The surface this antibody covers is a patch of strands and loops where tyrosines and tryptophans lie among acidic and other polar side chains. It belongs to a GYF domain-containing protein from Actinomycetota.

Target sequence: MDEPARWYHLQGEDQHGPLDLDTMRRLVLHGTVRPDTYVWADGMPDWLPAGEVPAVTPPADLRGRLDHWR

Starting antibody Fv: VH: EVQLVESGGGLVQPGGSLRLSCAASGYTYRVSIDNWVRQAPGKGLEWVGMISVHDDETRYNQKFKDRFTISVDKSKNTLYLQMNSLRAEDTAVYYCARLPLRPLVEYKLYWGQGTLVTVSS VL: DIQMTQSPSSLSASVGDRVTITCRASKTIDDDLAWYQQKPGKAPKLLIYSASTLQSGVPSRFSGSGSGTDFTLTISSLQPEDFATYYCQQDTKDTSTFGQGTKVEIK

Backbone model:
Amino acid sequence: MDEPARWYHLQGEDQHGPLDLDTMRRLVLHGTVRPDTYVWADGMPDWLPAGEVPAVTPPADLRGRLDHWR
Amino acid sequence: EVQLVESGGGLVQPGGSLRLSCAASGYTYRVSIDNWVRQAPGKGLEWVGMISVHDDETRYNQKFKDRFTISVDKSKNTLYLQMNSLRAEDTAVYYCARLPLRPLVEYKLYWGQGTLVTVSS
Amino acid sequence: DIQMTQSPSSLSASVGDRVTITCRASKTIDDDLAWYQQKPGKAPKLLIYSASTLQSGVPSRFSGSGSGTDFTLTISSLQPEDFATYYCQQDTKDTSTFGQGTKVEIK
């Protein structure tokens, strides 16, 4: 998958990154990045909630087992 | 390029209310810190407060917290300042200022040109 | 609240002079300090943020220094267009406060 190499997430006013995609997905699984956490990567026109970004969204079968993911 | 235009200023009697608007045009950001700053005639700058547009968190100069409310309408890309129980000392030019927060984009603070509020009998 | 005290309140200088304006915070603000220029009838213009980082497009004769509680804005060679009032601003995570301003007059 040709996804961006540099990812950021927003915690309050604090921008965290650059992170690789594997690290971002790990943060999603650990609950640091939640569906309403704003994320951004090179090539995106603006920040989006992580739940709207397929590259960082958990797979559908795992999604239902993550209470912190909506 | 972001442009900010304040409106809603004017003459109001003491004890009155007024809502200022700050319409943003050009580029719309989902993540920004938007401020209100005022300046009484012949005086310095005074921070009124701010809103974090992406999470609606507000912070106020404590002097104004009970009388002034900051809000944003994201669908109209418009910042508001609701001012209640106005006093003569609230007479000032009111500026809005927007700080977009994007990675890899230069820090750039955008200002409006101000709108005058006069509180007088 | 953190009080910001600017010095001097005003000054007169000639074109070419080095001008120094100071700002003191009542508590440490690390480097969360900005400098603004304002001309009559205009909105403020950001010159320096994070105490010493020059905003893009601002002439290199402007510089900022300091950290903690004591900060300085320097204009190395004053130009006619630098006639203005200058403000410092602390912008910590909780609140923001401007200094009272320094009016710079050209002789």
């Amino acid at each position: 998958m040709d996804e961006p190499a540099r990812w950021y997430h927003l915690q309050g006013e604090d921008q965290h990154g650059p992170l690789d995609l594997d690290t971002m997905r790990r943060l999603v699984l650990h609950g640091t990045v939640r569906p309403d956490t704003y994320v951004w990567a090179d090539g995106m026109p603006d920040w989006l909630p992580a739940g709207e970004v397929p590259a960082v969204t958990p797979p559908a079968d795992l999604r239902g087992r993550l209470d912190h993911w909506r | 390029e972001v442009q900010l235009v304040e409106s809603g200023g004017g003459l109001v009697q003491p004890g009155g209310s007024l809502r200022l608007s700050c319409a943003a045009s050009g580029y719309t950001y989902r993540v920004s810190i938007d401020n209100w700053v005022r300046q009484a005639p012949g005086k310095g700058l005074e921070w009124v407060g701010m809103i974090s547009v992406h999470d609606d968190e507000t912070r106020y100069n404590q002097k104004f917290k009970d009388r002034f409310t900051i809000s944003v309408d994201k669908s109209k890309n418009t910042l508001y300042l609701q001012m209640n129980s106005l006093r003569a000392e609230d007479t000032a030019v009111y500026y809005c200022a927007r700080l977009p927060l994007r990675p890899l984009v230069e820090y750039k603070l955008y200002w409006g040109q101000g709108t005058l509020v006069t509180v007088s009998s | 609240d953190i009080q910001m005290t600017q010095s001097p309140s005003s000054l007169s200088a000639s074109v070419g002079d080095r001008v120094t304006i100071t700002c003191r915070a009542s508590k440490t603000i690390d480097d969360d300090l900005a400098w603004y220029q304002q001309k009559p009838g205009k909105a403020p213009k950001l010159l320096i943020y994070s105490a010493s980082t020059l905003q893009s497009g601002v002439p290199s004769r402007f510089s900022g220094s300091g950290s903690g509680t004591d900060f300085t804005l320097t204009i190395s060679s004053l130009q006619p267009e630098d006639f203005a009032t200058y403000y410092c601003q602390q912008d910590t995570k909780d609140t923001s406060t401007f200094g009272q301003g320094t009016k710079v007059e050209i002789k």

HC and LC mark the antibody's heavy and light chains, each numbered sequentially. All structures and binding effects here are predicted by a model, and experiments might tell a different story.

At the start, HC Val31 and HC His54 rest against target Leu10 and Tyr38, while HC Pro103 meets target Tyr8, Trp40 and Trp47. Each round alters the working design, the best so far, and is compared with it.

## Round 1: Moving a branch

What happens when HC L101I moves a side-chain branch closer to the backbone in CDR-H3? The chance of binding is about the same, by the model, so leucine stays. Isoleucine keeps the backbone hydrogen bond to target Trp47 and adds contact with target Gln15, without clear benefit.

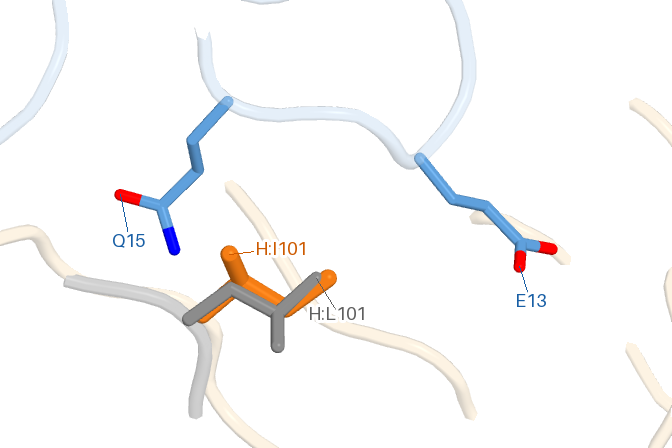
HC L101I is shown near target Glu13 and Gln15, with the old side chain gray, the new one orange and target residues blue. Dashes in these pictures mark polar contacts in a single prediction; some don't hold up in repeat predictions, and the text doesn't count them.

## Round 2: Redistributing charge

How do HC T28F and V31E in CDR-H1 fare alongside HC R102N in CDR-H3? They are expected to hurt and are dropped. The variant cannot be placed reliably, so its contacts are unknown. HC Thr28 and Arg102 only grazed the target, but HC Val31 lay against target Leu10, Tyr38 and Trp47. A charge in that greasy spot is a plausible cause, though it is not tested alone.

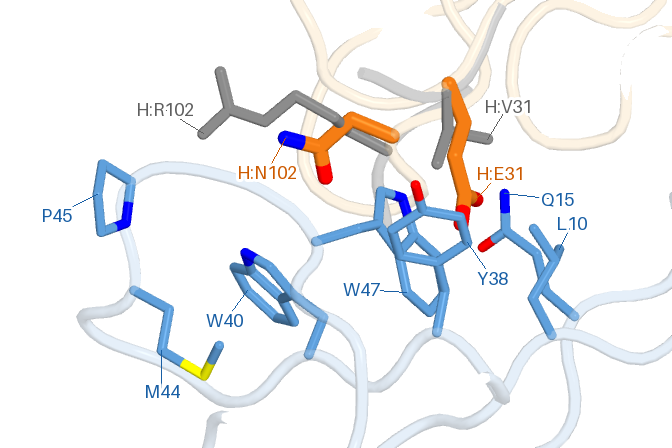
HC V31E and R102N are overlaid on the earlier pose, near target Leu10, Gln15, Tyr38 and Trp47.

## Round 3: Replacing charged side chains

What if HC R30W, D55Y and R102I remove a charge from each heavy-chain CDR? Little difference is expected, and the working design stands. The pose shifts, and HC Trp30 loses arginine's contacts with target Tyr38, Asp46 and Glu52. HC Tyr55 reaches farther than aspartate, hydrogen bonding to the backbone of target Leu10 and Tyr38, while HC 102 stays peripheral. Gains and losses may cancel.

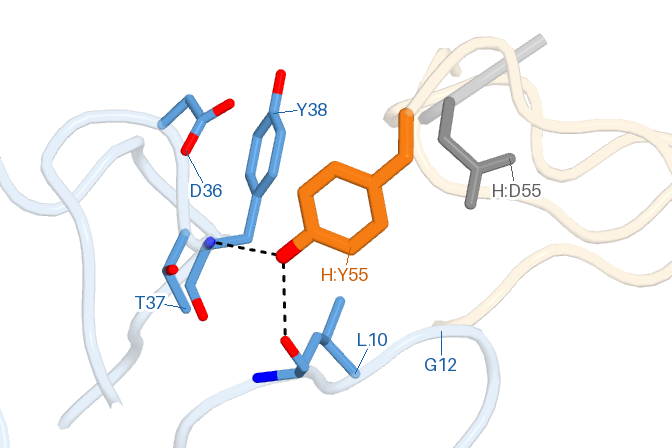
HC D55Y is shown with target Leu10, Gly12, Thr37 and Tyr38.

## Round 4: A ring among rings

Does HC P103Y suit the aromatic cluster facing CDR-H3? By the model, this variant is less likely to bind, so proline remains. Proline nestles against target Tyr8, Trp40 and Trp47, whereas tyrosine yields no dependable pose. The compact proline ring probably fits the space while stiffening the loop.

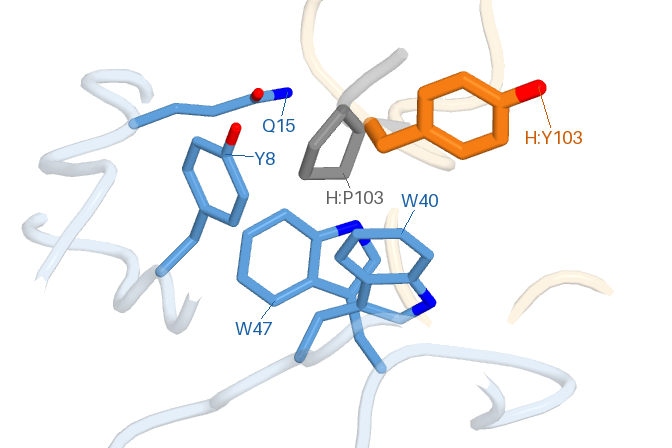
HC P103Y appears beside target Tyr8, Gln15, Trp40 and Trp47.

## Round 5: Relocating aromatics

What comes of HC Y29N in CDR-H1 with HC P103W and L104H in CDR-H3? The set is expected to hurt and is discarded. HC Tyr29 only brushed target Asp46, while HC Pro103 and Leu104 both leaned on target Trp40. The new arrangement is uncertain. Losing proline may again matter, but the other substitutions could contribute.

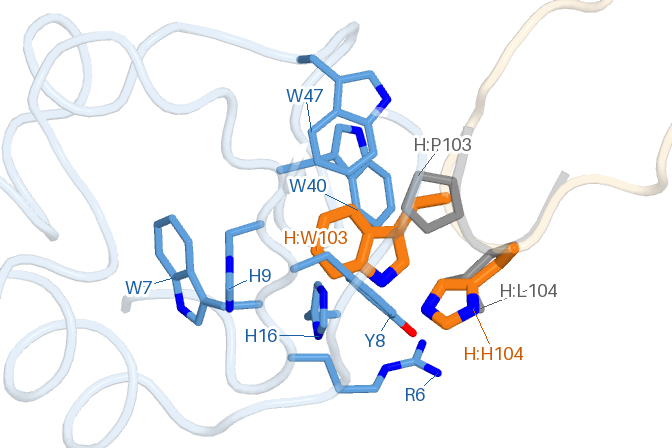
HC P103W and L104H are superimposed on the earlier pose, near target Tyr8, Trp40 and Trp47.

## Round 6: Histidine in CDR-H2

How does HC H54I, a purely nonpolar replacement, affect things? Binding becomes less likely, by the model, and histidine is retained. It touches target Leu10 and Tyr38 and hydrogen bonds to the backbone of target Gly12. An isoleucine side chain cannot make that bond, which may explain the result, although no trustworthy pose is available to check.

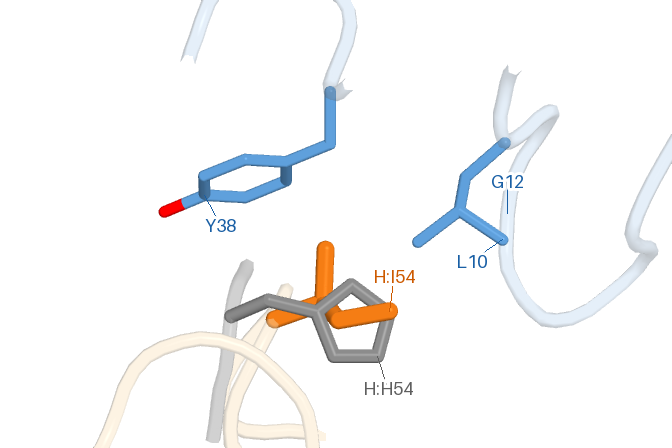
HC H54I is drawn with target Leu10, Gly12 and Tyr38.

## Round 7: Swapping neighbors

Suppose HC V31A trims CDR-H1 while HC R102L and L104R swap residues in CDR-H3: what follows? The combination is expected to help and becomes the working design. HC Leu102 settles against target Asp46, where arginine made only glancing contacts nearby. HC Arg104 trades leucine's contact with target Trp40 for a salt bridge to target Asp42. HC Ala31 keeps target Tyr38 but lets go of Leu10 and Trp47. A better-placed positive charge may contribute, though no substitution can be credited alone.

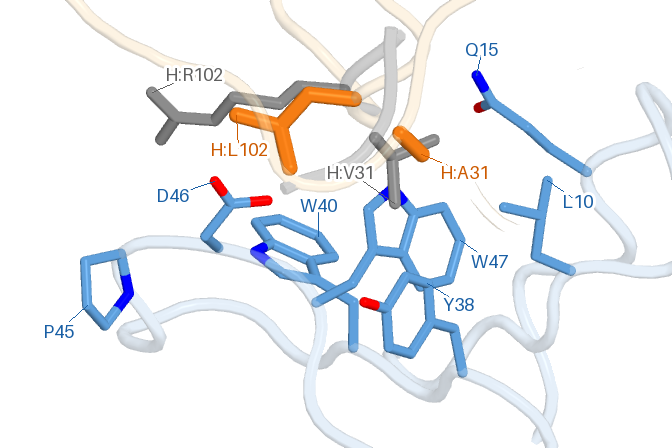
HC V31A and R102L appear with target Leu10, Tyr38, Trp40, Asp46 and Trp47.

## Round 8: Opposite a glycine

What does the larger side chain of HC S52L do in CDR-H2? It makes the antibody more likely to bind, by the model, and is carried forward. Serine scarcely reached target Gly12, but leucine lies against it, and HC Leu102 gains contact with target Trp47. Glycine leaves its backbone exposed, so leucine may be filling spare room.

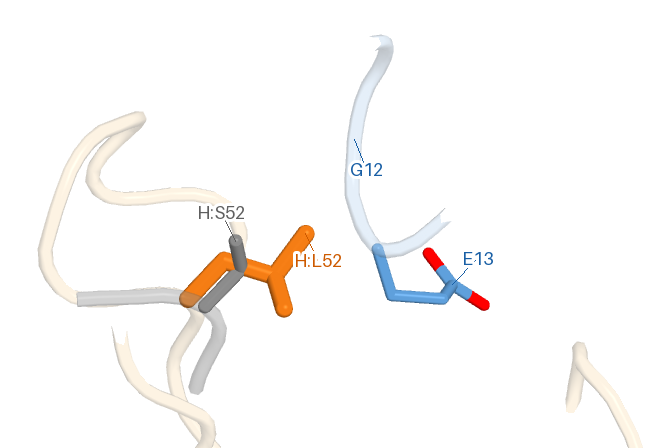
HC S52L is shown beside target Gly12 and Glu13.

## Round 9: Both chains

Where do HC L52Y, HC P103E and, in CDR-L3, LC K93A lead? They are expected to hurt badly, and none is kept. With no credible pose, only the old contacts offer clues. HC Leu52 covered target Gly12, HC Pro103 sat in the aromatic cluster, and LC Lys93 formed a salt bridge with target Asp14. Alanine cannot keep that bridge, and glutamate probably suits the rings poorly, but the effects cannot be separated.

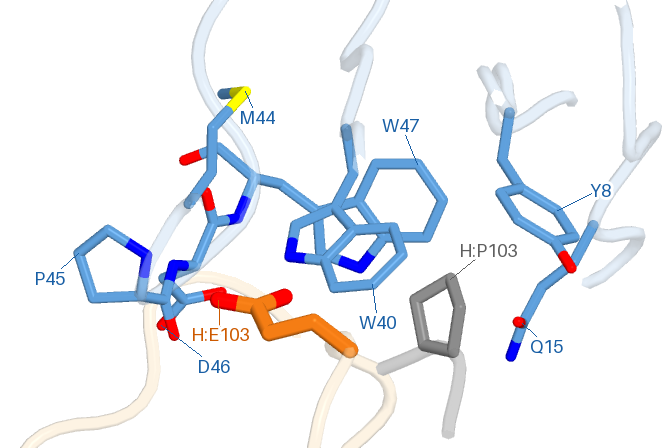
HC P103E is laid over the earlier pose, near target Tyr8, Trp40 and Trp47.

## Round 10: Adjacent prolines

How does CDR-H3 take another proline, through HC P102's introduction by L102P? The model rates the variant less likely to bind, so leucine stays. Leucine's contacts with target Trp40, Asp46 and Trp47 give way to a backbone hydrogen bond with target Gln15. HC Pro103 also slips off target Tyr8 and Gln15, suggesting that the loop sits differently.

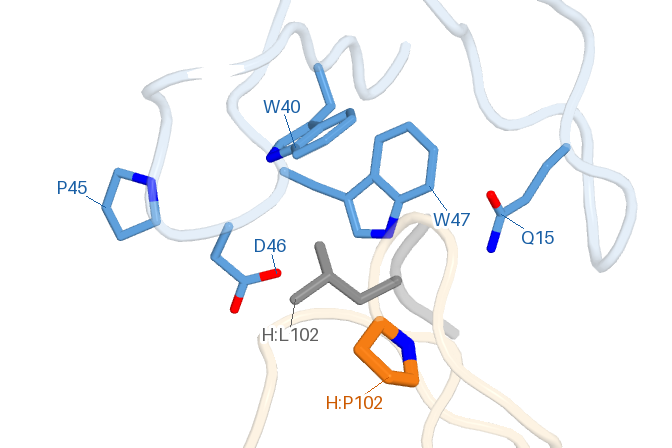
HC L102P is drawn with target Gln15, Trp40, Asp46 and Trp47.

## Round 11: An acid in CDR-H3

What about a negative charge there, with HC L102D? This is expected to hurt greatly and is set aside. Aspartate abandons leucine's contacts and merely skims target Gln15, while HC Tyr27 loses its hydrogen bond to target Asp46. A carboxylate is costly to bury beside tryptophans, and target Asp46 may repel it.

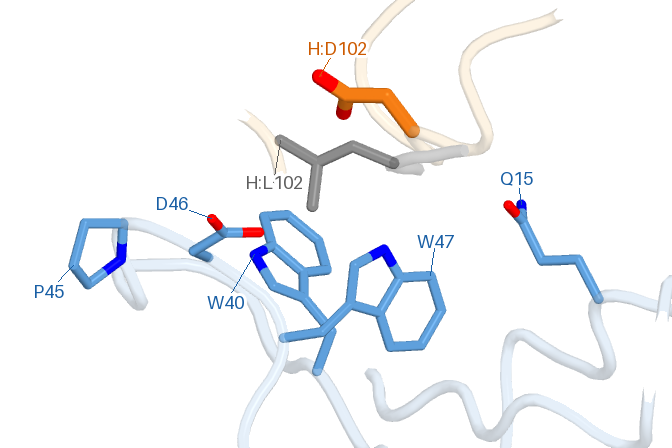
HC L102D appears near target Gln15, Trp40, Asp46 and Trp47.

## Round 12: Revisiting HC 101

How does HC L101I behave in the current working design? This time the antibody is more likely to bind, by the model, and isoleucine is adopted. It keeps leucine's contact with target Glu13 and backbone bond to target Trp47, and adds target Gln15. That addition also appeared in round 1, so it cannot explain the difference alone. The intervening substitutions may have changed how the loop fits.

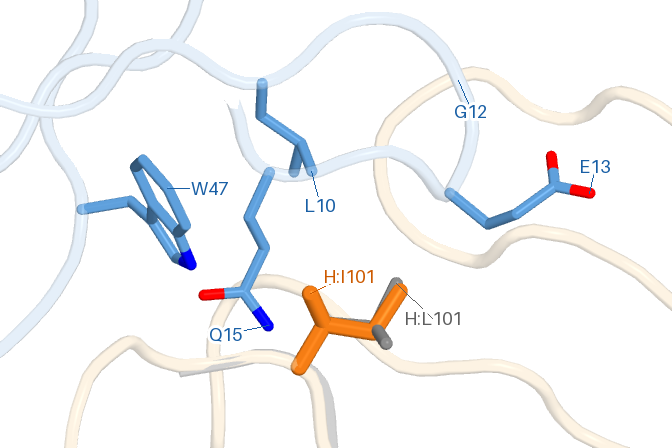
HC L101I is shown with target Glu13, Gln15 and Trp47.

## Round 13: Threonine in CDR-H2

Does removing a charge with HC D55T matter? It is expected neither to help nor to hurt, so aspartate remains. Aspartate hardly reaches target Gly12, and threonine finds no lasting partner, as might be expected of short side chains at the rim.

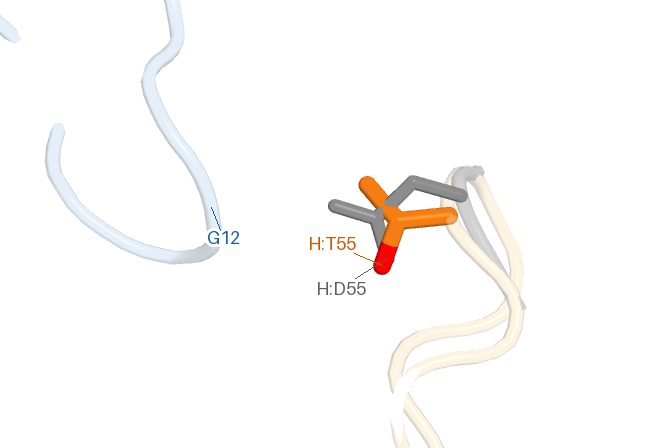
HC D55T is drawn beside target Gly12.

## Round 14: A small hydroxyl

What is the effect of HC L102S in CDR-H3? By the model, binding is less likely, and the working design keeps leucine. Serine only grazes target Gln15 and Trp47, and HC Arg104 loses its salt bridge to target Asp42. Since serine is uncharged, lost nonpolar packing looks like the common thread with proline and aspartate.

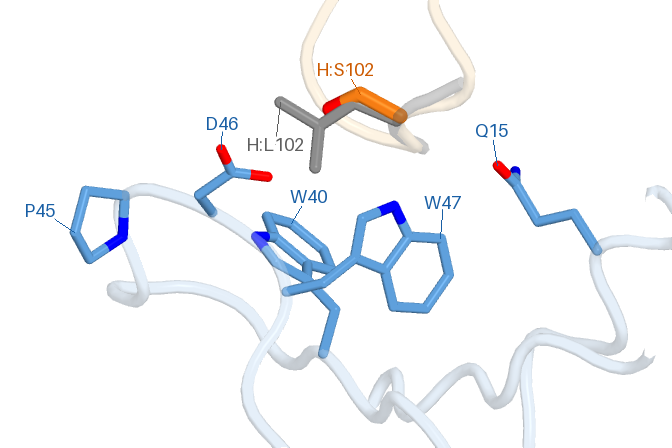
HC L102S appears with target Gln15, Trp40, Asp46 and Trp47.

## Round 15: Across CDR-H1 and CDR-H2

What results from combining HC A31P, I33K and L52V? The variant is far less likely to bind, by the model, and is not kept. HC Pro31 adds contact with target Leu10 and Trp47, HC Lys33 adds a salt bridge to target Glu13, and HC Val52 still meets target Gly12. These local contacts do not explain the drop. Disruption nearby might: HC Tyr27 and Arg30 lose hydrogen bonds to target Asp46, and HC Arg30 leaves target Tyr38, although it gains a salt bridge to that aspartate.

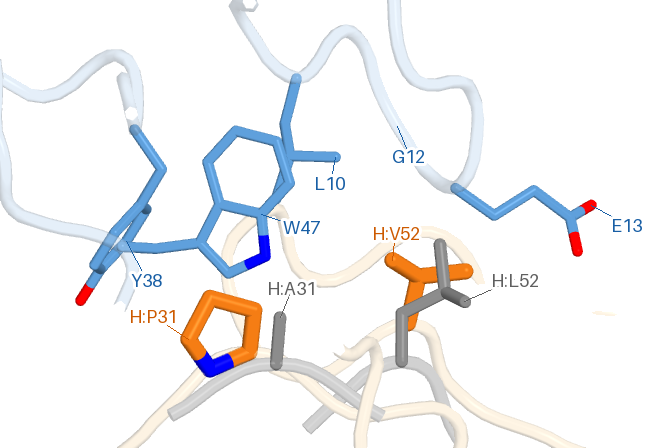
HC A31P and L52V are shown with target Leu10, Gly12, Tyr38 and Trp47.

## What this target wants

The best design comes from round 12 and carries HC V31A, S52L, L101I, R102L and L104R. By the model, it is far more likely to bind than the start, though its interface is predicted with only moderate confidence.

Final antibody Fv: VH: EVQLVESGGGLVQPGGSLRLSCAASGYTYRASIDNWVRQAPGKGLEWVGMILVHDDETRYNQKFKDRFTISVDKSKNTLYLQMNSLRAEDTAVYYCARLPILPRVEYKLYWGQGTLVTVSS VL: DIQMTQSPSSLSASVGDRVTITCRASKTIDDDLAWYQQKPGKAPKLLIYSASTLQSGVPSRFSGSGSGTDFTLTISSLQPEDFATYYCQQDTKDTSTFGQGTKVEIK

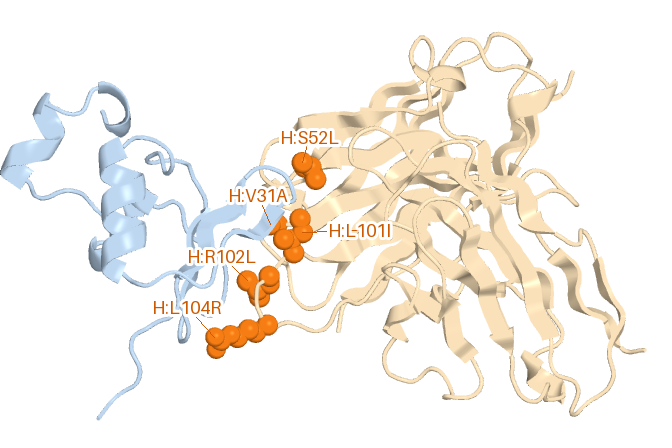
The whole final complex shows the target in pale blue and the binder in pale orange, with side chains that differ from the start as orange spheres.

The predictions favor a nonpolar CDR-H3 stretch: isoleucine at HC 101 against target Glu13 and Gln15, leucine at HC 102 against target Trp40 and Trp47, and proline at HC 103 in the aromatic cluster. Around target Gly12, they favor leucine at HC 52 and a hydrogen-bonding histidine at HC 54.

The preferred model also pairs HC Arg59, HC Arg104 and LC Lys93 with target Glu13, Asp42 and Asp14, respectively. HC Tyr27 and Arg30 hold target Asp46, and small HC Ala31 touches target Tyr38, though none of these positions is tested alone.

The predictions argue against aspartate, serine or proline at HC 102, a bulky aromatic at HC 103 and, less certainly, acids facing the target's rings. They also suggest judging each new contact by what its neighbors give up.